Fitting a nanobody to the helices of a nucleoid-associated protein

A helical surface that mixes greasy and polar side chains poses a double problem: a binder must cover leucine, methionine and isoleucine while leaving the amides and acids between them with hydrogen-bond partners or water. The target here, nucleoid-associated protein GXZ13_02155 from a Synergistaceae bacterium, offers such a surface. All structures and effects below are computed, and none has been confirmed by experiment.

Target sequence: MKMDKLLKQAKILQEQMDKMQKELSQKIIIGEAGGGMVKIEMNGNGEALSVSISPEVVNSDDIEMLEDLVLAALKDAILKKEDISNKNINSISQNFGDLPNWI

Starting nanobody: QVQLVESGGGLVQPGGSLRLSCAASGFTFSSAYMNWYRQVPGQGLEWVTSINSGGTTDYADSVKGRFTVSRDNPKSTVSLQMNSLKPEDTGVYYCMAIDIRKGYILHWGQGTQVTVSS

Computed backbone of the complex, before any changes:
Amino acid sequence: MKMDKLLKQAKILQEQMDKMQKELSQKIIIGEAGGGMVKIEMNGNGEALSVSISPEVVNSDDIEMLEDLVLAALKDAILKKEDISNKNINSISQNFGDLPNWI
Amino acid sequence: QVQLVESGGGLVQPGGSLRLSCAASGFTFSSAYMNWYRQVPGQGLEWVTSINSGGTTDYADSVKGRFTVSRDNPKSTVSLQMNSLKPEDTGVYYCMAIDIRKGYILHWGQGTQVTVSS
Repeated sequence: MKMDKLLKQAKILQEQMDKMQKELSQKIIIGEAGGGMVKIEMNGNGEALSVSISPEVVNSDDIEMLEDLVLAALKDAILKKEDISNKNINSISQNFGDLPNWI
Repeated sequence: QVQLVESGGGLVQPGGSLRLSCAASGFTFSSAYMNWYRQVPGQGLEWVTSINSGGTTDYADSVKGRFTVSRDNPKSTVSLQMNSLKPEDTGVYYCMAIDIRKGYILHWGQGTQVTVSS
């Protein structure tokens, strides 16, 4: 293949990834722990947006439980974010060379 | 400076094997989504295989069962073992990284030639 054609295809793939990043920034993911008593909101690019903690788990005599719930909610949010990110990356990168000629 | 350097290409007979390597530097390799693409003479880029940050792999139907992708995060390398090579596997093989920490910016290697011919 000529170098100019290769560079054009690489640029198209980069533009698709840029569009995907923008779309992921608009998606909201909620990580939870303790049946929803701790919730962490982040977007599809992993930006943390908010934390919600039920007063029921705020106990100065057992701060370790609160710390455990926050960590669990954060891990849940990260796993959900990674699942969405991988699915979007796969859709673009793995099918790029097989895309039909669209009008 | 981001660099991806492919190596291991060459001339091989049909049915033979080659192992390609891609050495990466200048970005967070362990979080990157790594890919192999090839450019076949007279055609565009064709996706060959991917390996994500967690080590999950996928392959184009044309290479499934013959090619194996792997990564070594401590050494910042991705490898492609190519077995049972066919003339239609001839092309320039490019390593590509999706740099997730820099907004899914794509980094491309310069390519390594693979020629499968009698």

Residues are numbered sequentially along each chain, without an antibody numbering scheme. At the start, the nanobody's framework residues L45, Y94 and W108 cover the target's L6, Q9, A10 and L13, while Y37 and W47 meet its S93 and Q94. From CDR3, I98, Y104 and L106 reach the target's stretch from L13 to Q21, and Y104 also touches its I89. Each design adds mutations to the reference, the best design so far, which is initially this nanobody.

The first design combines Y33E+M96L+Y104F, and predicted affinity decreases sharply. In the reference, Y33 rests against the target's I89 and hydrogen-bonds to its N90, Y104 lies across its M20, Q21 and I89, and M96 grazes its L13. The variant has no reliable pose, so a charge beside I89 or the missing hydroxyl at 104 are only possible causes.

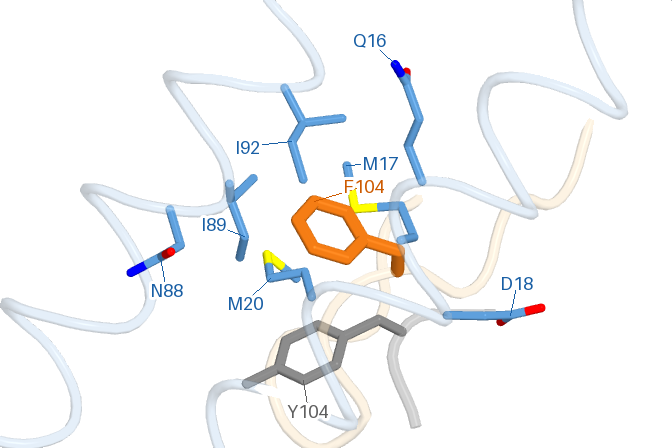
Y104F overlaid on the reference pose near the target's M17, M20 and I89, with the old side chain gray, the new one orange and target residues blue. Throughout, dashed lines are the polar contacts of just the one model drawn; only those that persist from model to model count as bonds in the text.

With N52D+I98F+I105V, the predicted effect is strongly negative. I98 had leaned on the target's M17, whereas N52 and I105 only brushed its N86 and Q14. A phenyl ring may be too bulky at 98, but the complex is too uncertain to show this.

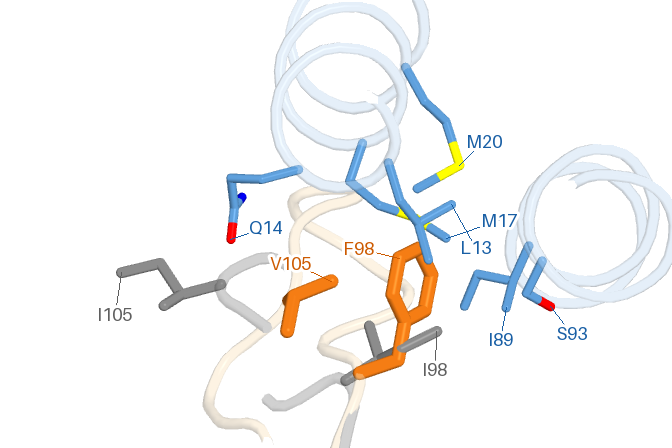
I98F and I105V overlaid on the reference pose, near the target's Q14, M17 and I89.

G54R+D58S is predicted to bind more tightly. Glycine 54 had no steady contact, but arginine reaches the target's E82 and D83 and forms salt bridges with both. Serine 58 hydrogen-bonds to the target's Q94, which aspartate scarcely reached. Both mutations add plausible polar pairings, so they share the credit, and this design becomes the reference.

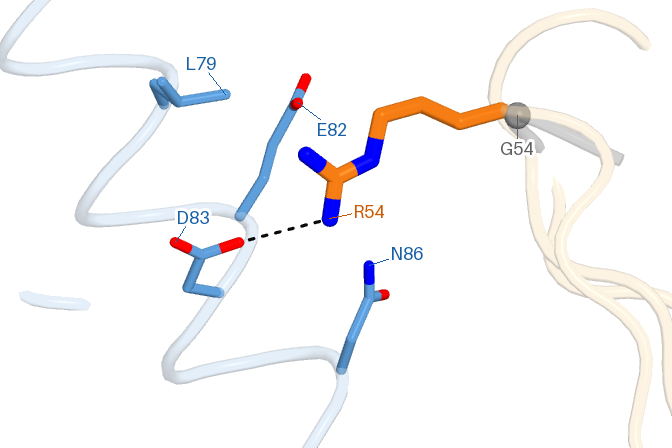
G54R beside the target's L79, E82, D83 and N86.

Y33K+I98L brings a large decrease in predicted affinity. It replaces the ring lying against the target's I89 with a charged chain and moves the branch point of the side chain touching its M17. Either could disturb the fit, and no dependable pose emerges to distinguish them.

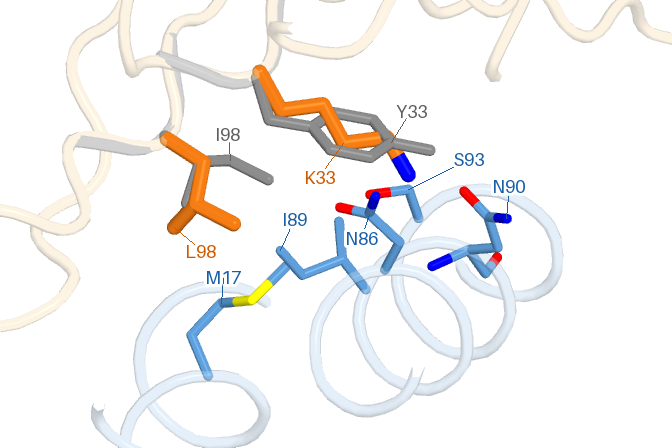
Y33K and I98L overlaid on the reference pose, near the target's M17, I89 and N90.

For R54H+L106E, the predicted effect is heavily negative, and the nanobody cannot be placed with confidence. Histidine is shorter than arginine and mostly neutral, a poor substitute in a salt bridge. L106 had nestled against the target's L13, Q14 and M17, where burying a carboxylate would probably be costly.

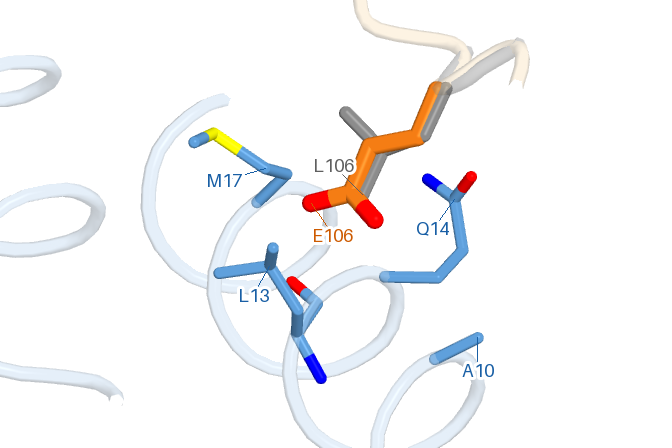
L106E overlaid on the reference pose, by the target's L13, Q14 and M17.

N35Y+R54K+G103S is predicted to bind far more weakly. N35 and G103 had made only glancing contact with the target's S93 and Q21, and lysine preserves the charge that faced its E82 and D83. Tyrosine may crowd position 35, or the loop may need glycine's flexibility, but the modelled arrangement is too doubtful to say.

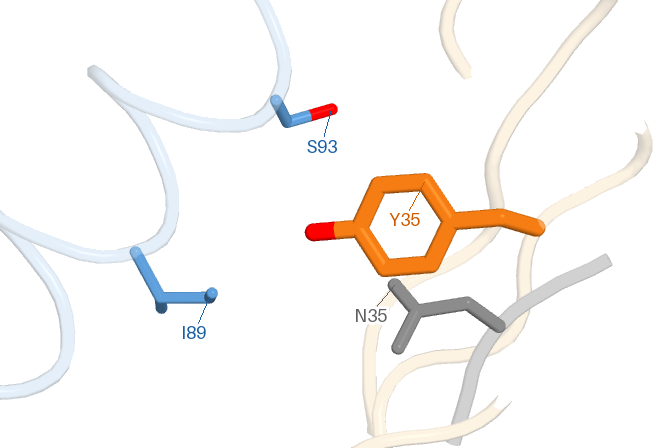
N35Y near the target's I89 and S93.

Predicted affinity falls steeply with S58G+G103F+L106M. Glycine 58 gives up the hydrogen bond to the target's Q94, phenylalanine 103 settles against its Q21, and methionine 106 retains leucine's contacts. Y33 and R54 even gain contacts. These changes do not explain so large a loss, a reminder that more contact need not mean a better interface.

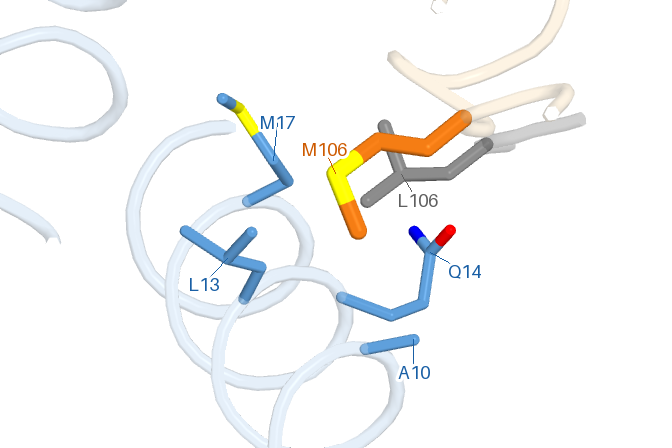
L106M among the target's A10, L13, Q14 and M17.

The combination I100Y+G103A+Y104M has a strongly negative predicted effect. I100 had lain at the fringe of the target's I89, while Y104 spanned its M20, Q21 and I89. Flexible methionine may not replace that broad ring, although three CDR3 mutations and an unresolved pose leave the cause open.

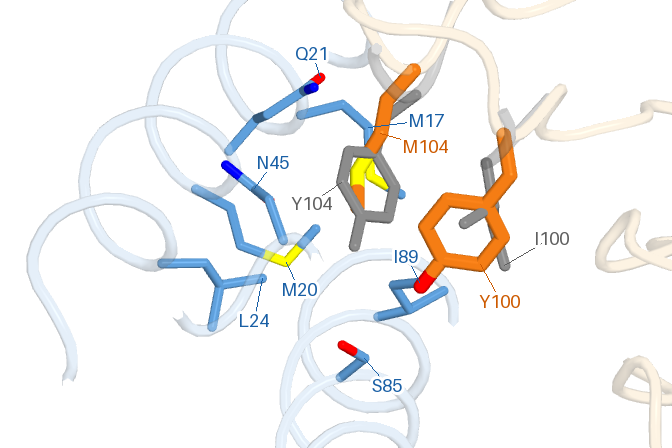
Y104M and I100Y near the target's M20, Q21, S85 and I89.

G103L+Y104R is predicted to bind much more weakly. The pose shifts, and leucine 103 takes over tyrosine's contacts with the target's M20, Q21 and I89, along with the backbone hydrogen bond to its Q14. Arginine 104 merely lies against that glutamine. The patch seems to prefer a nonpolar occupant, and the rearrangement has a price: despite some new contacts, L45 and L106 lose backbone hydrogen bonds, and L106 leaves the target's L13.

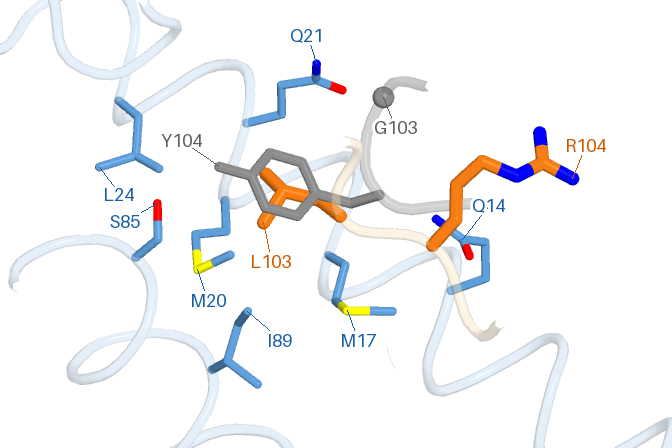
Y104R and G103L with the target's Q14, M20, Q21 and I89.

R54Y+I105E leaves predicted affinity essentially unchanged. Tyrosine 54 trades the salt bridges for a hydrogen bond and close contact with the target's E82, and glutamate 105 stays as peripheral to its Q14 as isoleucine was. A neutral donor can apparently serve at 54, at least in this pairing. The reference keeps R54 and I105.

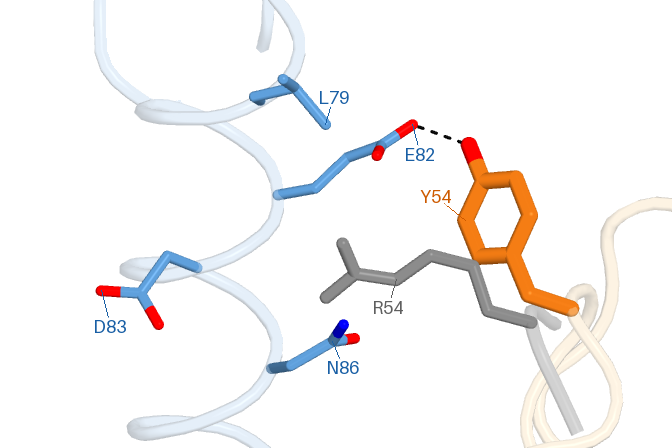
R54Y beside the target's L79, E82 and D83.

With N35Q+I105R, predicted affinity increases. Glutamine is one methylene longer than asparagine and now hydrogen-bonds to the target's S93, while arginine 105 remains marginal to its Q14. Y37 and S58 lose hydrogen bonds, but Y33, Y37 and I98 gain contact with the target's N86, L13 and I89, respectively. The longer amide is the more visible explanation, though it is not tested alone. Both mutations enter the reference.

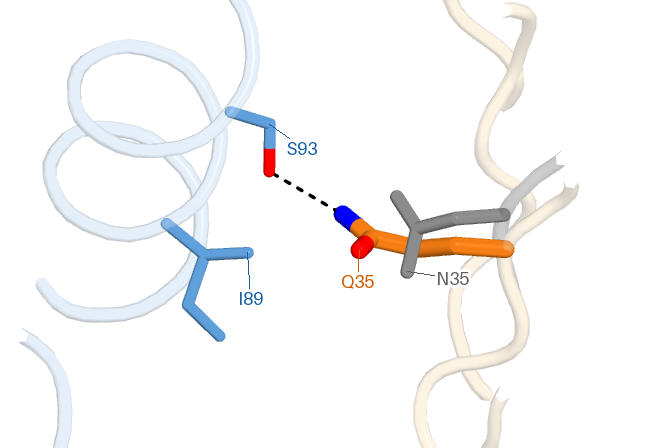
N35Q near the target's I89 and S93.

N52D+Y104N+L106I is predicted to bind more weakly. Aspartate 52 gains a hydrogen bond to the target's N86, and isoleucine 106 preserves leucine's contacts. Asparagine 104, however, holds only the target's M20, losing Q21, I89 and the backbone bond to Q14. That shrunken footprint probably outweighs the new bond.

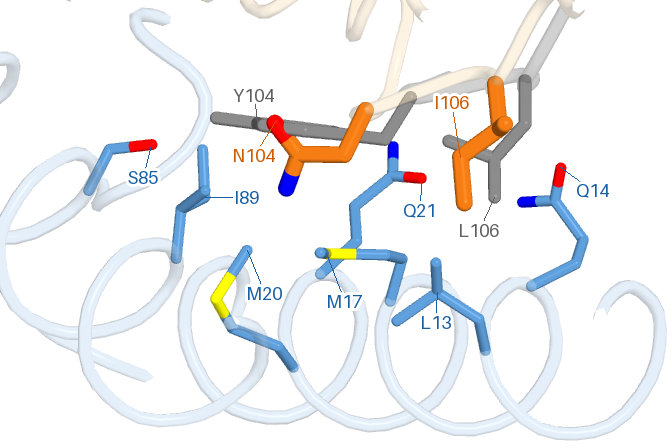
Y104N and L106I facing the target's L13, Q14, M17, M20 and I89.

The predicted effect of Y33S+R54W+G103L is large and negative. Serine 33 loses tyrosine's hydrogen bond to the target's N90 and most of its contact with N86 and I89. Tryptophan 54 lies against the target's L79 and E82 but cannot form a salt bridge. Leucine 103 meets the target's Q21 and Y104 gains a bond to its S85, which seems too little compensation.

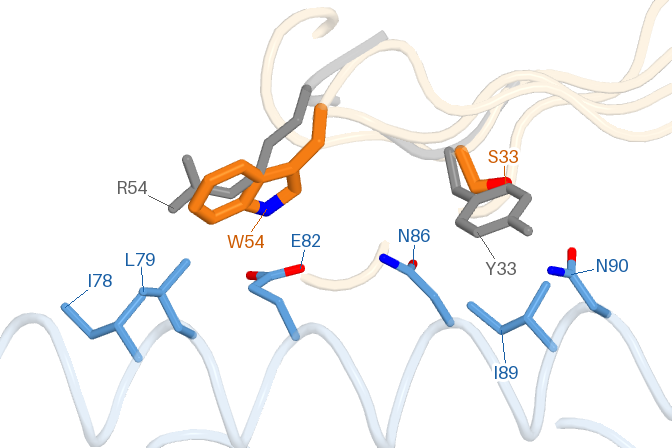
R54W and Y33S near the target's L79, E82, N86, I89 and N90.

Y33G+N52V+G103I lowers predicted affinity greatly and yields no trustworthy pose. It strips away the side chain covering the target's N86 and I89, puts a nonpolar group near that asparagine, and replaces glycine 103 with a β-branched residue. Lost coverage and a stiffer CDR3 are both plausible reasons.

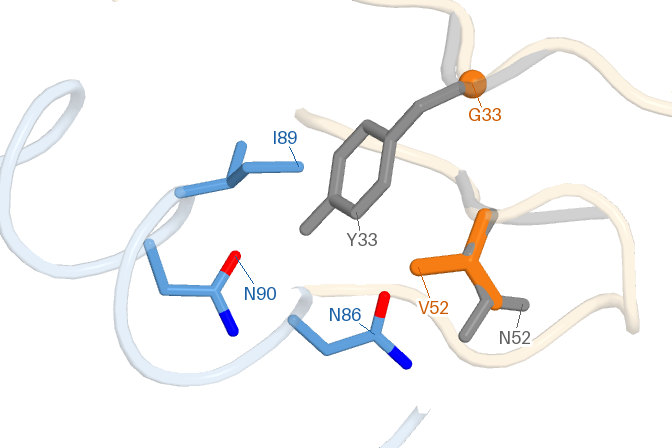
Y33G and N52V overlaid on the reference pose, by the target's N86, I89 and N90.

For Y33T+N52T+S58W, the predicted effect is positive. Threonine 33 only skims the target's N86 and I89, but threonine 52 now presses against N86, and tryptophan 58 covers N86 and N90. Y104 gains a hydrogen bond to the target's S85, while I98 leaves its M17. Tyrosine 33 is thus dispensable here, perhaps because CDR2 takes over coverage of the two asparagines. This design becomes the reference.

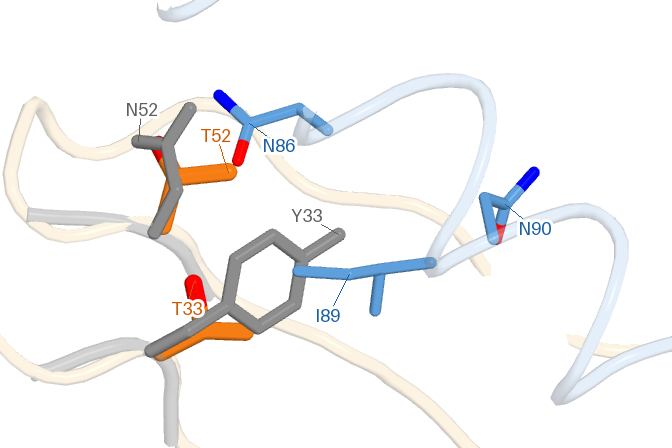
Y33T and N52T beside the target's N86, I89 and N90.

Y104N+L106E is predicted to bind far more weakly, with no convincing placement on the target. The original pair covered the target's L13, M17, M20 and I89, and both made backbone hydrogen bonds to its Q14. A small amide and an acid are probably poor partners for so much nonpolar surface.

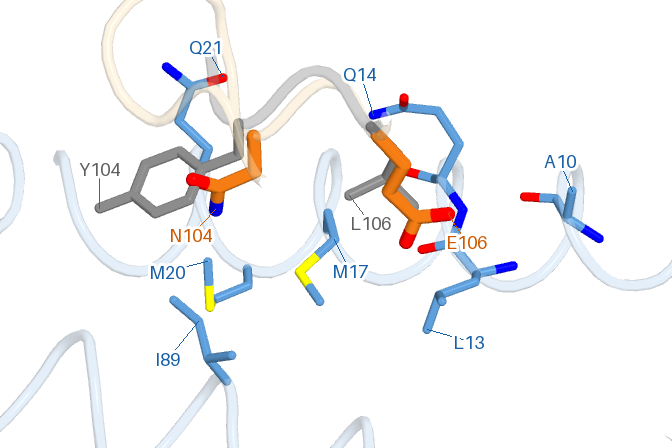
Y104N and L106E overlaid on the reference pose, near the target's L13, M17, M20 and I89.

Predicted affinity decreases with T52V+G103P. Valine keeps threonine's contact with the target's N86, and proline stays at the edge of its Q21. I98 moves from the target's I89 to M17, and Y104 gains a backbone bond to Q21. The contacts give no clear cause, though proline may constrain the loop and valine lacks threonine's hydroxyl.

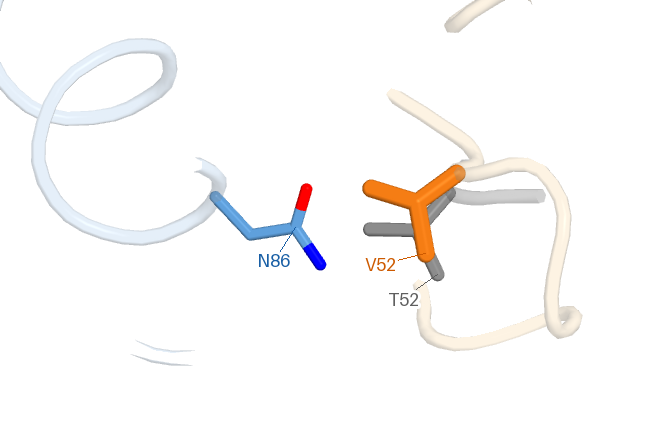
T52V next to the target's N86.

The best design overall is therefore the one produced by Y33T+N52T+S58W. Relative to the start it carries Y33T+N35Q+N52T+G54R+D58W+I105R and is predicted to bind much more tightly, although confidence in its modelled interface is only moderate.

Final nanobody: QVQLVESGGGLVQPGGSLRLSCAASGFTFSSATMQWYRQVPGQGLEWVTSITSRGTTWYADSVKGRFTVSRDNPKSTVSLQMNSLKPEDTGVYYCMAIDIRKGYRLHWGQGTQVTVSS

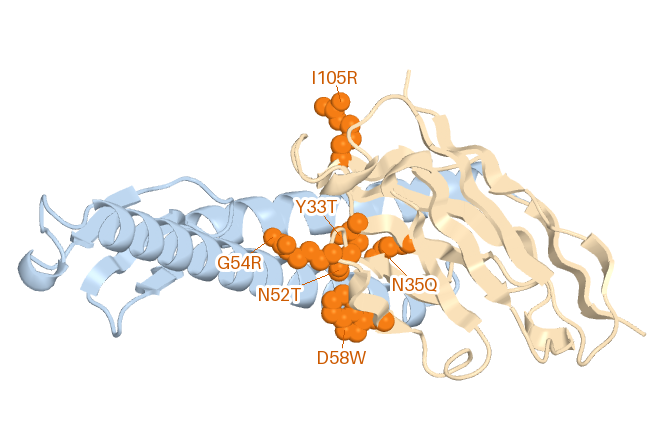
The final complex, with the target pale blue, the nanobody pale orange and side chains that differ from the start as orange spheres.

The predictions favor a binder that keeps large, uncharged side chains against the target's nonpolar patches. In CDR3, that means Y104 over the target's M20, Q21 and I89, L106 against its L13 and M17, both with backbone bonds to its Q14, and I98 beside its I89. Framework residues Y37, L45, W47, Y94 and W108 extend the interface over the target's L6, A10, L13, Q94 and F96, though none was varied.

Around this core, the predictions favor glutamine at 35 to reach the target's S93, and arginine at 54 to pair with its E82, with tyrosine a possible substitute. Threonine at 52 and tryptophan at 58 cover the target's N86 and N90, and in their company threonine suffices at 33. Peripheral position 105 accepts either charge.

The predictions disfavor small polar or charged residues at 104, an acid at 106, and shrinking 33 without other cover for the surface it leaves. Every design that replaces G103 or I98 also fares worse. Because mutations always come in groups, these preferences are inferences, best supported for the combinations in which they appear.